The target was the bacterial small ribosomal subunit protein bS16: MVVIRLRRTGSKKKPFYQIVVTEKRNARNGKFIEKVGFFDPILKNKKYFLNRDRILYWKKNGAKLSKRVEKILSF

The starting design was an antibody Fv: VH: EVKLQESGGGLVQPGGSLKLSCATSGFTFSSFYMYWVRQTPEKRLEWVAYISPRGLNTYYPDTVKGRFTISRDNAKNTLYLQMSRLKSEDTAMYYCARDSKQDALDYWGQGTTVTVSS VL: DIVLTQSPSSLSASLGDTITITCHASQNVVPFLSWYQQKPGNIPKLLIYKASNLHTGVPSRFSGSGSGTGFTLTISSLQPEDIATYYCQQDFYDESTFGGGTKLEIK

The two are predicted to dock like this:
Amino acid sequence: MVVIRLRRTGSKKKPFYQIVVTEKRNARNGKFIEKVGFFDPILKNKKYFLNRDRILYWKKNGAKLSKRVEKILSF
Amino acid sequence: EVKLQESGGGLVQPGGSLKLSCATSGFTFSSFYMYWVRQTPEKRLEWVAYISPRGLNTYYPDTVKGRFTISRDNAKNTLYLQMSRLKSEDTAMYYCARDSKQDALDYWGQGTTVTVSS
Amino acid sequence: DIVLTQSPSSLSASLGDTITITCHASQNVVPFLSWYQQKPGNIPKLLIYKASNLHTGVPSRFSGSGSGTGFTLTISSLQPEDIATYYCQQDFYDESTFGGGTKLEIK
Repeated sequence: MVVIRLRRTGSKKKPFYQIVVTEKRNARNGKFIEKVGFFDPILKNKKYFLNRDRILYWKKNGAKLSKRVEKILSF
Repeated sequence: EVKLQESGGGLVQPGGSLKLSCATSGFTFSSFYMYWVRQTPEKRLEWVAYISPRGLNTYYPDTVKGRFTISRDNAKNTLYLQMSRLKSEDTAMYYCARDSKQDALDYWGQGTTVTVSS
Repeated sequence: DIVLTQSPSSLSASLGDTITITCHASQNVVPFLSWYQQKPGNIPKLLIYKASNLHTGVPSRFSGSGSGTGFTLTISSLQPEDIATYYCQQDFYDESTFGGGTKLEIK
């Protein structure tokens, strides 16, 4: 099952997330198919980037979005 | 003032069904993720469902997936939980809760008790 | 599965004490961890959101901190009204999970 979810890449105290397309069975911070954005939960002004065209493509092909990605997408 | 009020709880036999309701007021209901959370007799808190603001996306833990259905009627400011094939381990106080824009459950209802017993 | 392990499961302390309650997550959930207070006979009430932010109306003697998988709720200058069970919750993943709770009693 293909999902779009967050993948952590920041430090312990300064979290930073890639938004990635991956298989549900993969480790949450492991292998992925494609990076489609990023999300910084701390920064007020530059919180995120979304490649909406690539996200739409994967949604049309059956990928399920995590709640966190859905909340970011609704920004 | 934000208000959440659950109803529809009761005593039901194993295998039975119930539909819970949560009437809301005092906020723009259609703008918020809404949760159902239950508290077991052992006082453990367990998430059982949440739903996106427009009702297009629903989420369940494996323990209730396929048995419980969360829904909302934004015109009536009401959240629902349809429970089917109830088991004794579903016995709990069921709360509705609002997921705040700060990613936490900032308002809770008073709860409605569901008892599943033969 | 994301498991939150609270410790201790219960504790007893004196008025005026400072106590700490810990919540350990089986995976990194920073910053999406919240703390709730449930007084006897009452509903849960939000205390802390995003690990360290006080919810509106919560006294400043409550504080939260956390890094990685370890999170702490600190209550200083314990008051009689602090008798309650305290729960942590993570809401980062699709599974929204709660800790097992910590029952606080005051001697």

The site on bS16 took in helix residues K59 and K67 to K71, strand residues R5, L6, R8, P15, Y17 and F39, and loop residues K12, K24, R28, P41 and K64 to S66. Antibody residues are marked HC (heavy chain) or LC (light chain) and numbered sequentially along each chain; unmarked residues belong to the target. All structures and binding outcomes here were computed, not measured.

## Candidate 1

HC S52K, HC D99N and LC Y93E together were predicted to improve binding over the starting design, which could not be placed reliably on the target. HC K52 in CDR-H2 formed a salt bridge with E70, while HC N99 in CDR-H3 only grazed K71. LC E93 in CDR-L3 lay against S66 and hydrogen-bonded to it, to the L6 backbone and, through its own backbone, to K67. Their separate contributions were unclear, and all three changes were kept.

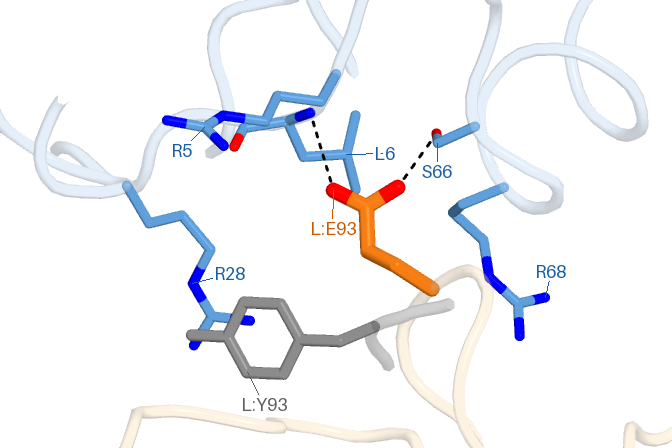
LC Y93E beside R5, L6, R28, S66 and R68, with the old side chain gray, the new one orange and target residues blue. In every panel, a dashed line is a polar contact in that particular model; the text follows the consensus of the predictions, so the two can differ.

## Candidate 2

With HC Y33Q, predicted affinity fell sharply. The CDR-H1 tyrosine had rested against K67 and K71, and the glutamine variant had no dependable pose. A ring probably suited the long hydrocarbon stems of these lysines better than a flexible amide did. HC Y33 stayed.

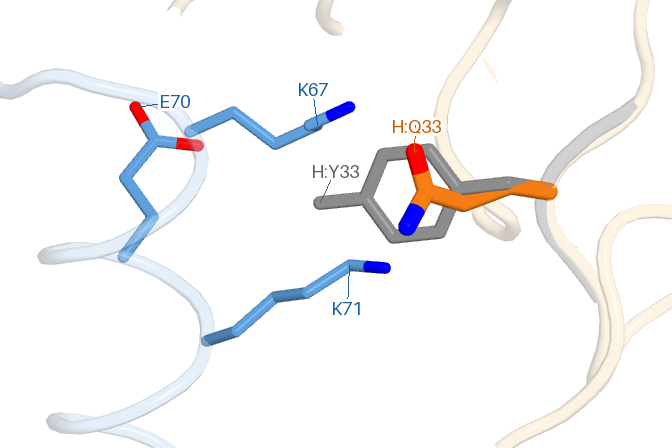
HC Y33Q laid onto the earlier pose, with K67, E70 and K71.

## Candidate 3

Combining HC Y33W with HC R54S gave a candidate that outperformed the best design so far in silico. HC W33 retained the packing against K67 and K71 and also reached E70, plausibly through its broader ring. HC position 54 made no lasting contact before or after. Elsewhere, HC Y59 gained a hydrogen bond to the L65 backbone and HC N99 one to K71, although HC K52 now sat near the like-charged K59. Both changes were carried forward, with neither tested alone.

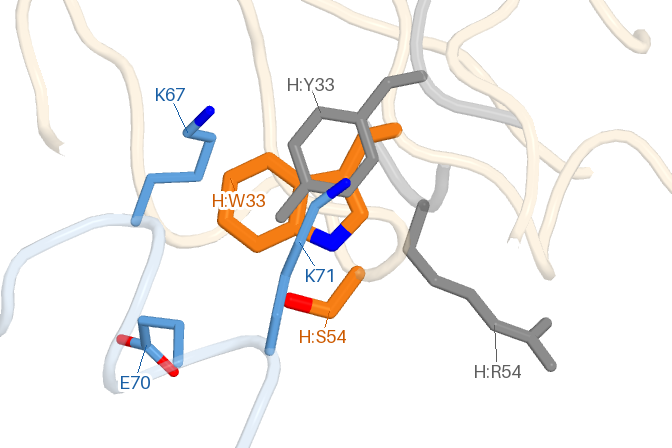
HC Y33W and HC R54S, with K67, E70 and K71.

## Candidate 4

Restoring the starting residues with HC N99D and LC E93Y left predicted affinity about level. HC D99 turned the hydrogen bond with K71 into a salt bridge. LC Y93 leaned on R28, giving up the glutamate's contacts with R5, L6, S66 and R68. LC F92 gained packing on R68, while LC N28 lost hydrogen bonds to R8 and Y17. Gains and losses may have cancelled, and neither change was adopted.

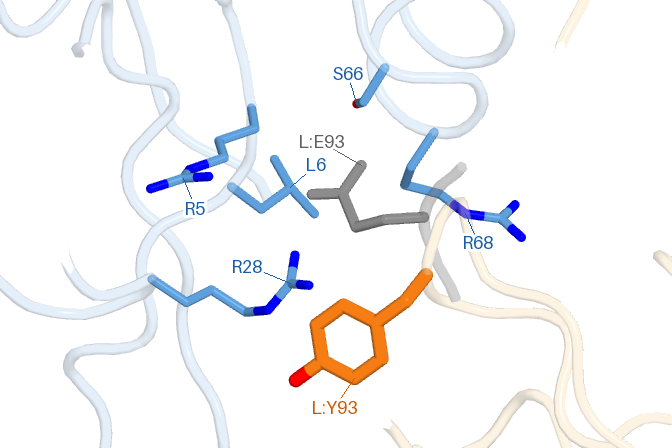
LC E93Y, with R5, L6, R28, S66 and R68.

## Candidate 5

The pair HC W33F and LC E93Y was predicted to bind far worse. No reliable pose remained to replace the tryptophan's packing on K67, E70 and K71 or the glutamate's bonds to L6 and S66. Since LC E93Y had been tolerated in candidate 4, the smaller ring at HC 33 was a plausible cause, though HC D99 might have compensated there. Both changes were dropped.

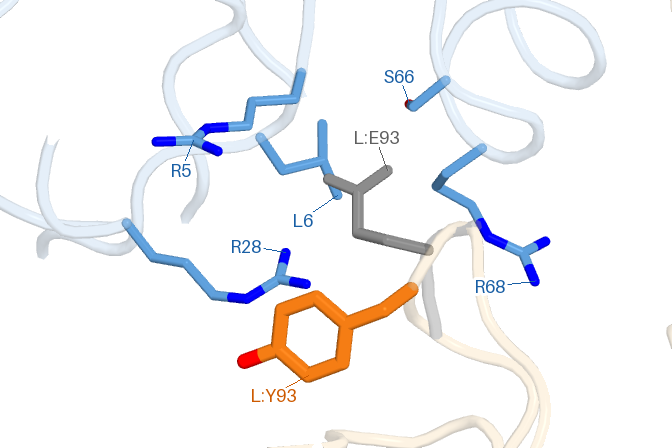
LC E93Y laid onto the earlier pose, with R5, L6, R28, S66 and R68.

## Candidate 6

HC Y59D with HC D103T underperformed by a wide margin in silico. HC Y59 in CDR-H2 had packed against K64 and bonded to the L65 backbone, and HC D103 in CDR-H3 had formed salt bridges with R68 and K71. The variant could not be positioned with confidence. Threonine cannot supply that charge pairing, but this candidate did not separate the two changes, and neither was kept.

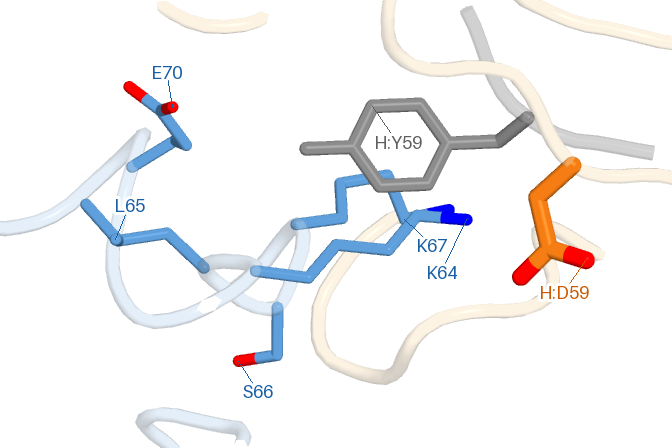
HC Y59D, with K64, L65, S66, K67 and E70.

## Candidate 7

Predicted affinity rose with HC L56D. Neither leucine nor aspartate held a steady target contact from this CDR-H2 position. Nearby, the HC T58 backbone gained a hydrogen bond to K64, and HC Y59 settled against S66 and K67. LC Q27 lost its hydrogen bond to R28, and LC N28 those to R8 and Y17. The benefit was probably indirect, perhaps a loop adjustment or longer-range attraction to a basic target. This became the best design so far.

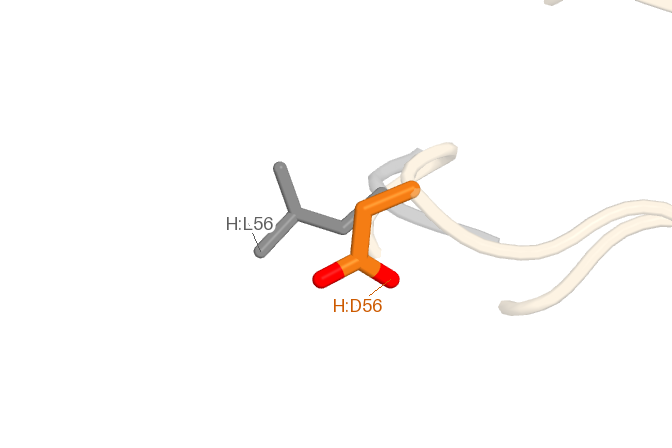
HC L56D, with no target residue close enough to be drawn.

## Candidate 8

LC V30A made little difference to predicted binding. The CDR-L1 valine had only brushed P41 and I42, and alanine still brushed P41. There was apparently little packing to lose, and LC V30 was retained.

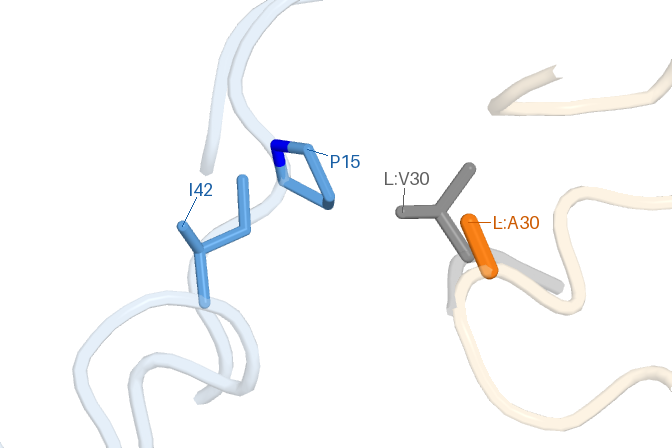
LC V30A, with P15 and I42.

## Candidate 9

LC F32L was predicted to impair binding. The CDR-L1 phenylalanine had packed against F39 and R68, whereas leucine merely skimmed R68. LC E93 also lost packing on R5, S66 and R68, though LC V30 gained some on P41. A flat ring likely fitted between the target's aromatic and arginine side chains better than a branched one. The change was discarded.

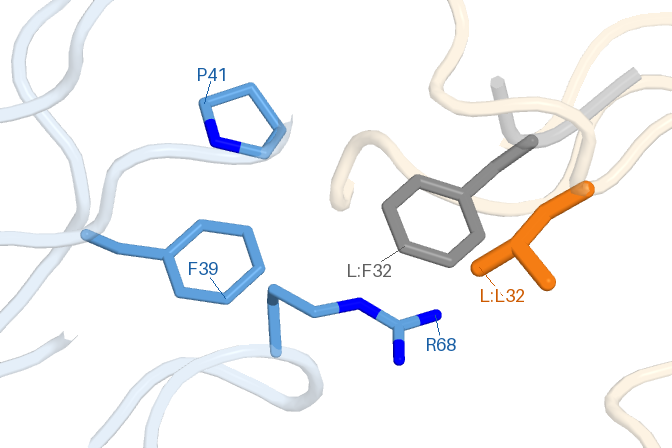
LC F32L, with F39, P41 and R68.

## Candidate 10

At the same position, LC F32E was predicted to bind much worse. Glutamate packed against R68 and formed a salt bridge with it, but contact with F39 disappeared. So did HC Y59's packing on K67 and the hydrogen bonds from HC N99 to K71 and LC N28 to the K12 backbone. As with leucine, losing the ring seemed costly, and a complementary charge did not make up for it. LC F32 stayed.

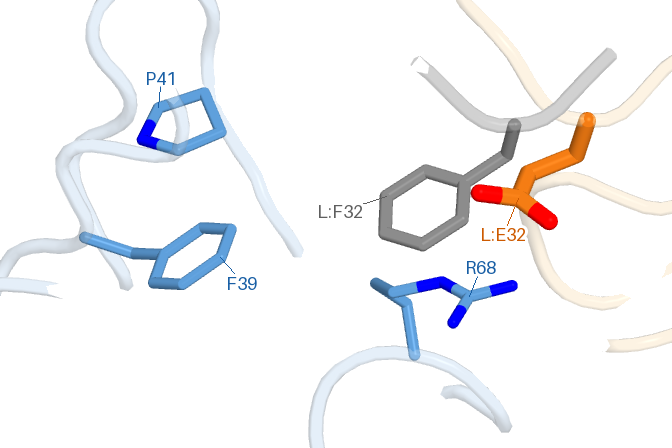
LC F32E, with F39, P41 and R68.

## Candidate 11

The HC S100H candidate underperformed in silico. Serine and histidine alike made only glancing contact with K71 from CDR-H3, so local contacts did not explain the result. The light chain's contacts shifted: LC Q27 gained a bond to R28 and LC V30 engaged P15 and Y17, while LC N28 lost K12, LC F32 lost F39 and LC E93 lost R68. The serine was kept.

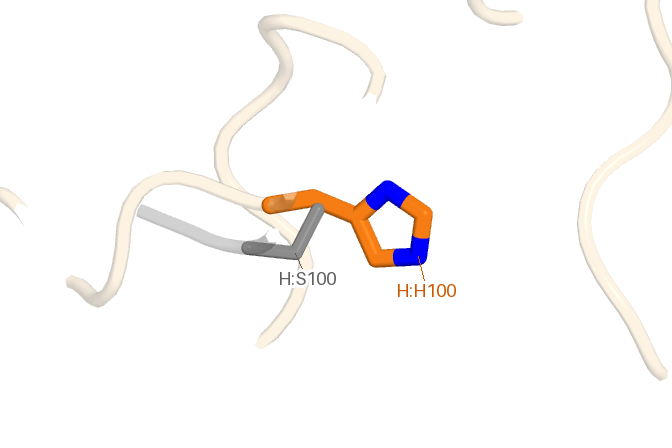
HC S100H, with no target residue near enough to be shown.

## Candidate 12

When LC P31F and LC D91S were introduced, predicted affinity dropped steeply. LC P31 had rested on P41. LC D91 in CDR-L3 had formed a salt bridge with K67 and used its backbone to hydrogen-bond to K67 and R68. The variant lacked a trustworthy pose. Either the missing charge or the replacement of a rigid proline could have been responsible, and both changes were set aside.

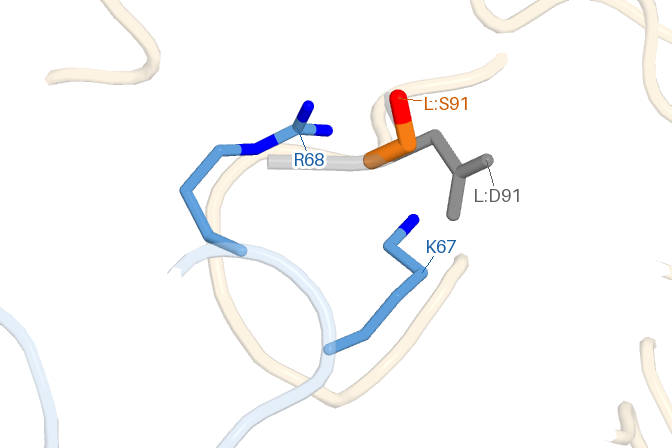
LC D91S laid onto the earlier pose, with K67 and R68.

## Candidate 13

Together, HC N57Y, LC D91G and LC D94N were predicted to impair binding severely. HC N57 had packed on K64 and hydrogen-bonded to E70, while LC D94 had lain against S66 and bonded to the K67 backbone. No dependable pose emerged. Removing acids around K67, including its salt-bridge partner LC D91, may have hurt, as may the added bulk at HC 57. None was carried forward.

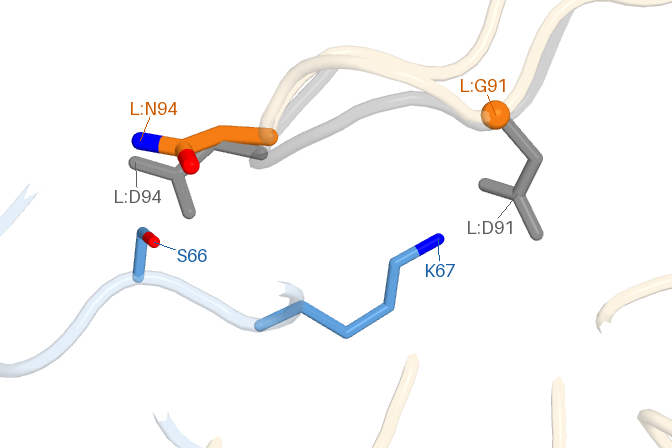
LC D94N and LC D91G laid onto the earlier pose, with S66 and K67.

## Candidate 14

A candidate carrying LC N28Y, LC D91Q and LC E93Q greatly underperformed in silico. LC N28 had bonded to the K12 backbone and packed on P15, while LC D91 and LC E93 had formed salt bridges with K67 and R28, respectively. Again the antibody could not be placed reliably. Every replacement of LC D91 had now fared poorly, which suggested its charge mattered, but each came with other changes. The best design so far was unchanged.

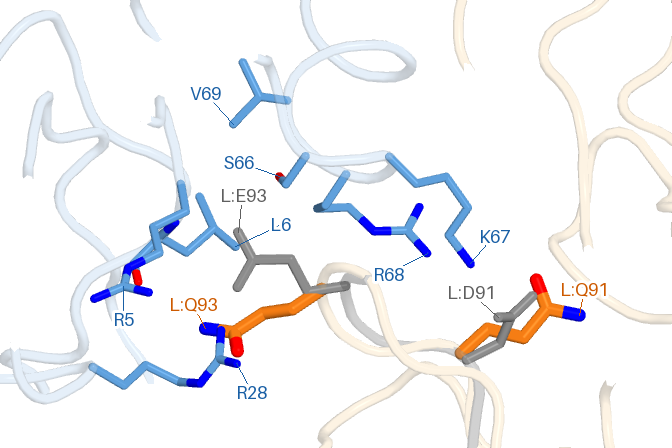
LC E93Q and LC D91Q laid onto the earlier pose, with R5, L6, R28 and S66 to V69.

## Candidate 15

HC D103V alone caused a large fall in predicted affinity. The aspartate had bridged R68 and K71, and with valine no convincing pose was found. A nonpolar side chain presumably left those positive charges without their partner. Loss of this acid could therefore have been enough to explain candidate 6 too. HC D103 was retained.

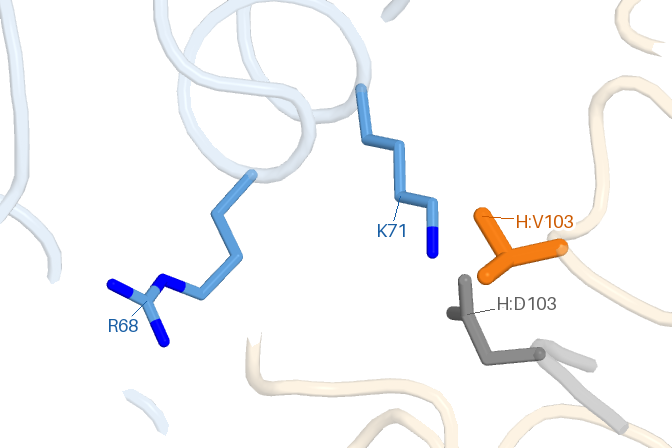
HC D103V, with R68 and K71.

## Candidate 16

With LC P31Y and LC F32W, the antibody was predicted to bind about as well as the best design so far. LC Y31 still packed on P41 and added a hydrogen bond to its backbone. LC W32 preserved contact with F39 and R68 and extended to P41. LC V30 gained packing on Y17 and P41, but LC N28 lost its bond to K12. This patch seemed to accept larger aromatics without rewarding them, and neither change was taken up.

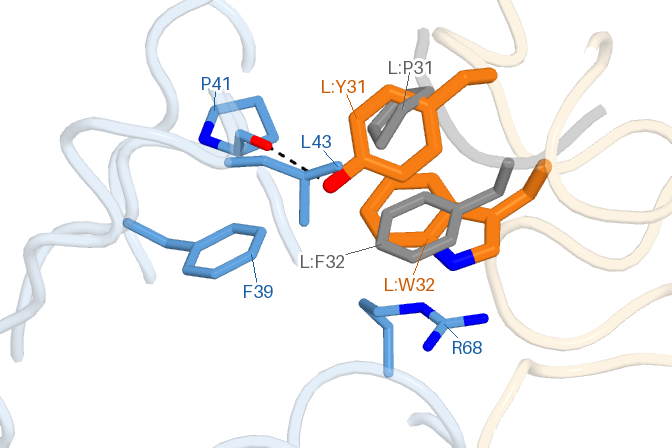
LC F32W and LC P31Y, with F39, P41, L43 and R68.

## Candidate 17

HC K52F plus HC N57I was predicted to bind far worse. HC F52 packed against K67 and E70, and HC I57 still packed against K64, but the lysine's salt bridge and the asparagine's hydrogen bond to E70 were gone. HC Y59 also lost packing on K67, and LC D94 on S66. Although the like-charge pairing with K59 was removed, leaving E70 without these polar partners probably cost more. Both changes were rejected.

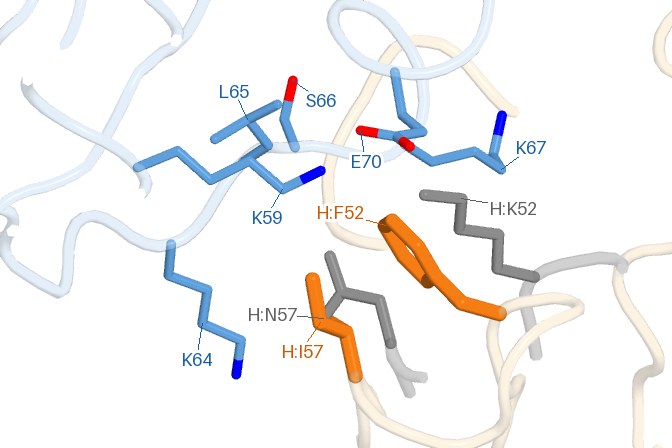
HC K52F and HC N57I, with K59, K64 to K67 and E70.

## Candidate 18

HC Y59N and LC E95D were jointly predicted to improve binding. HC N59 only grazed K64, giving up the tyrosine's packing on K64, S66 and K67 and its hydrogen bond to the L65 backbone. In the new model, HC N57 bonded to that backbone. LC position 95 in CDR-L3 had no persistent contact with either acid. The contacts did not clearly account for the gain, and both changes were kept.

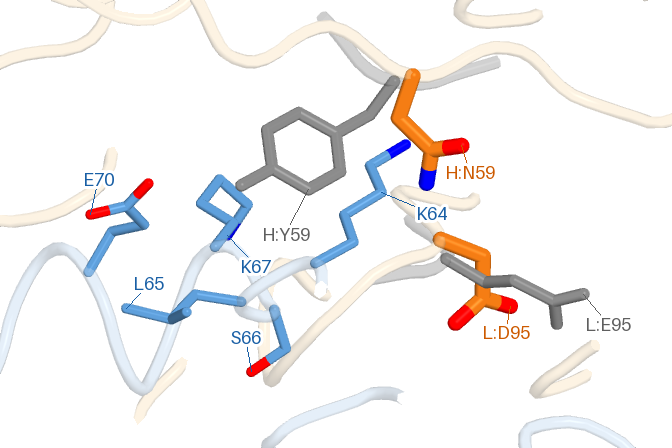
HC Y59N and LC E95D, with K64 to K67 and E70.

## The final design

Candidate 18 was the best overall, with a confidently modelled interface and far better predicted binding than the start. It carried HC Y33W, S52K, R54S, L56D, Y59N and D99N, along with LC Y93E and E95D.

Its sequence was: VH: EVKLQESGGGLVQPGGSLKLSCATSGFTFSSFWMYWVRQTPEKRLEWVAYIKPSGDNTNYPDTVKGRFTISRDNAKNTLYLQMSRLKSEDTAMYYCARNSKQDALDYWGQGTTVTVSS VL: DIVLTQSPSSLSASLGDTITITCHASQNVVPFLSWYQQKPGNIPKLLIYKASNLHTGVPSRFSGSGSGTGFTLTISSLQPEDIATYYCQQDFEDDSTFGGGTKLEIK

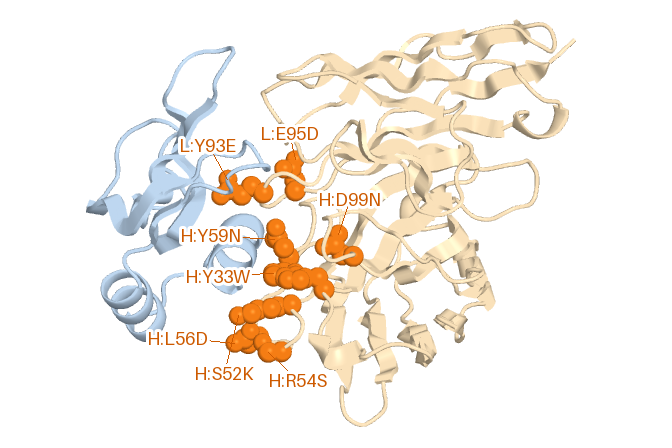
The whole final complex, with the target pale blue, the binder pale orange and side chains that differ from the start as orange spheres.

## What the target wanted

The predictions favored a binder centred on the target's S66 to K71 stretch, with acids meeting its basic residues. HC D103, paired with R68 and K71, had the clearest support. LC D91 against K67 also appeared important, though it was never changed alone. LC E93 and LC D94 added hydrogen bonds around L6, S66 and K67, but LC E93 was replaceable in one combination. The acidic E70 was best served by polar partners, HC K52 and HC N57.

The predictions also favored aromatic rings at two positions: tryptophan, or the earlier tyrosine, at HC 33 across K67 and K71, and phenylalanine or tryptophan at LC 32 against F39 and R68. The changes to avoid were trading either ring for a non-aromatic side chain, even one offering a salt bridge, neutralizing the acids facing K67, R68 and K71, and making both partners of E70 hydrophobic. Extra bulk near P41 brought no predicted gain, whereas aspartate at HC 56 helped without any direct bond to the target.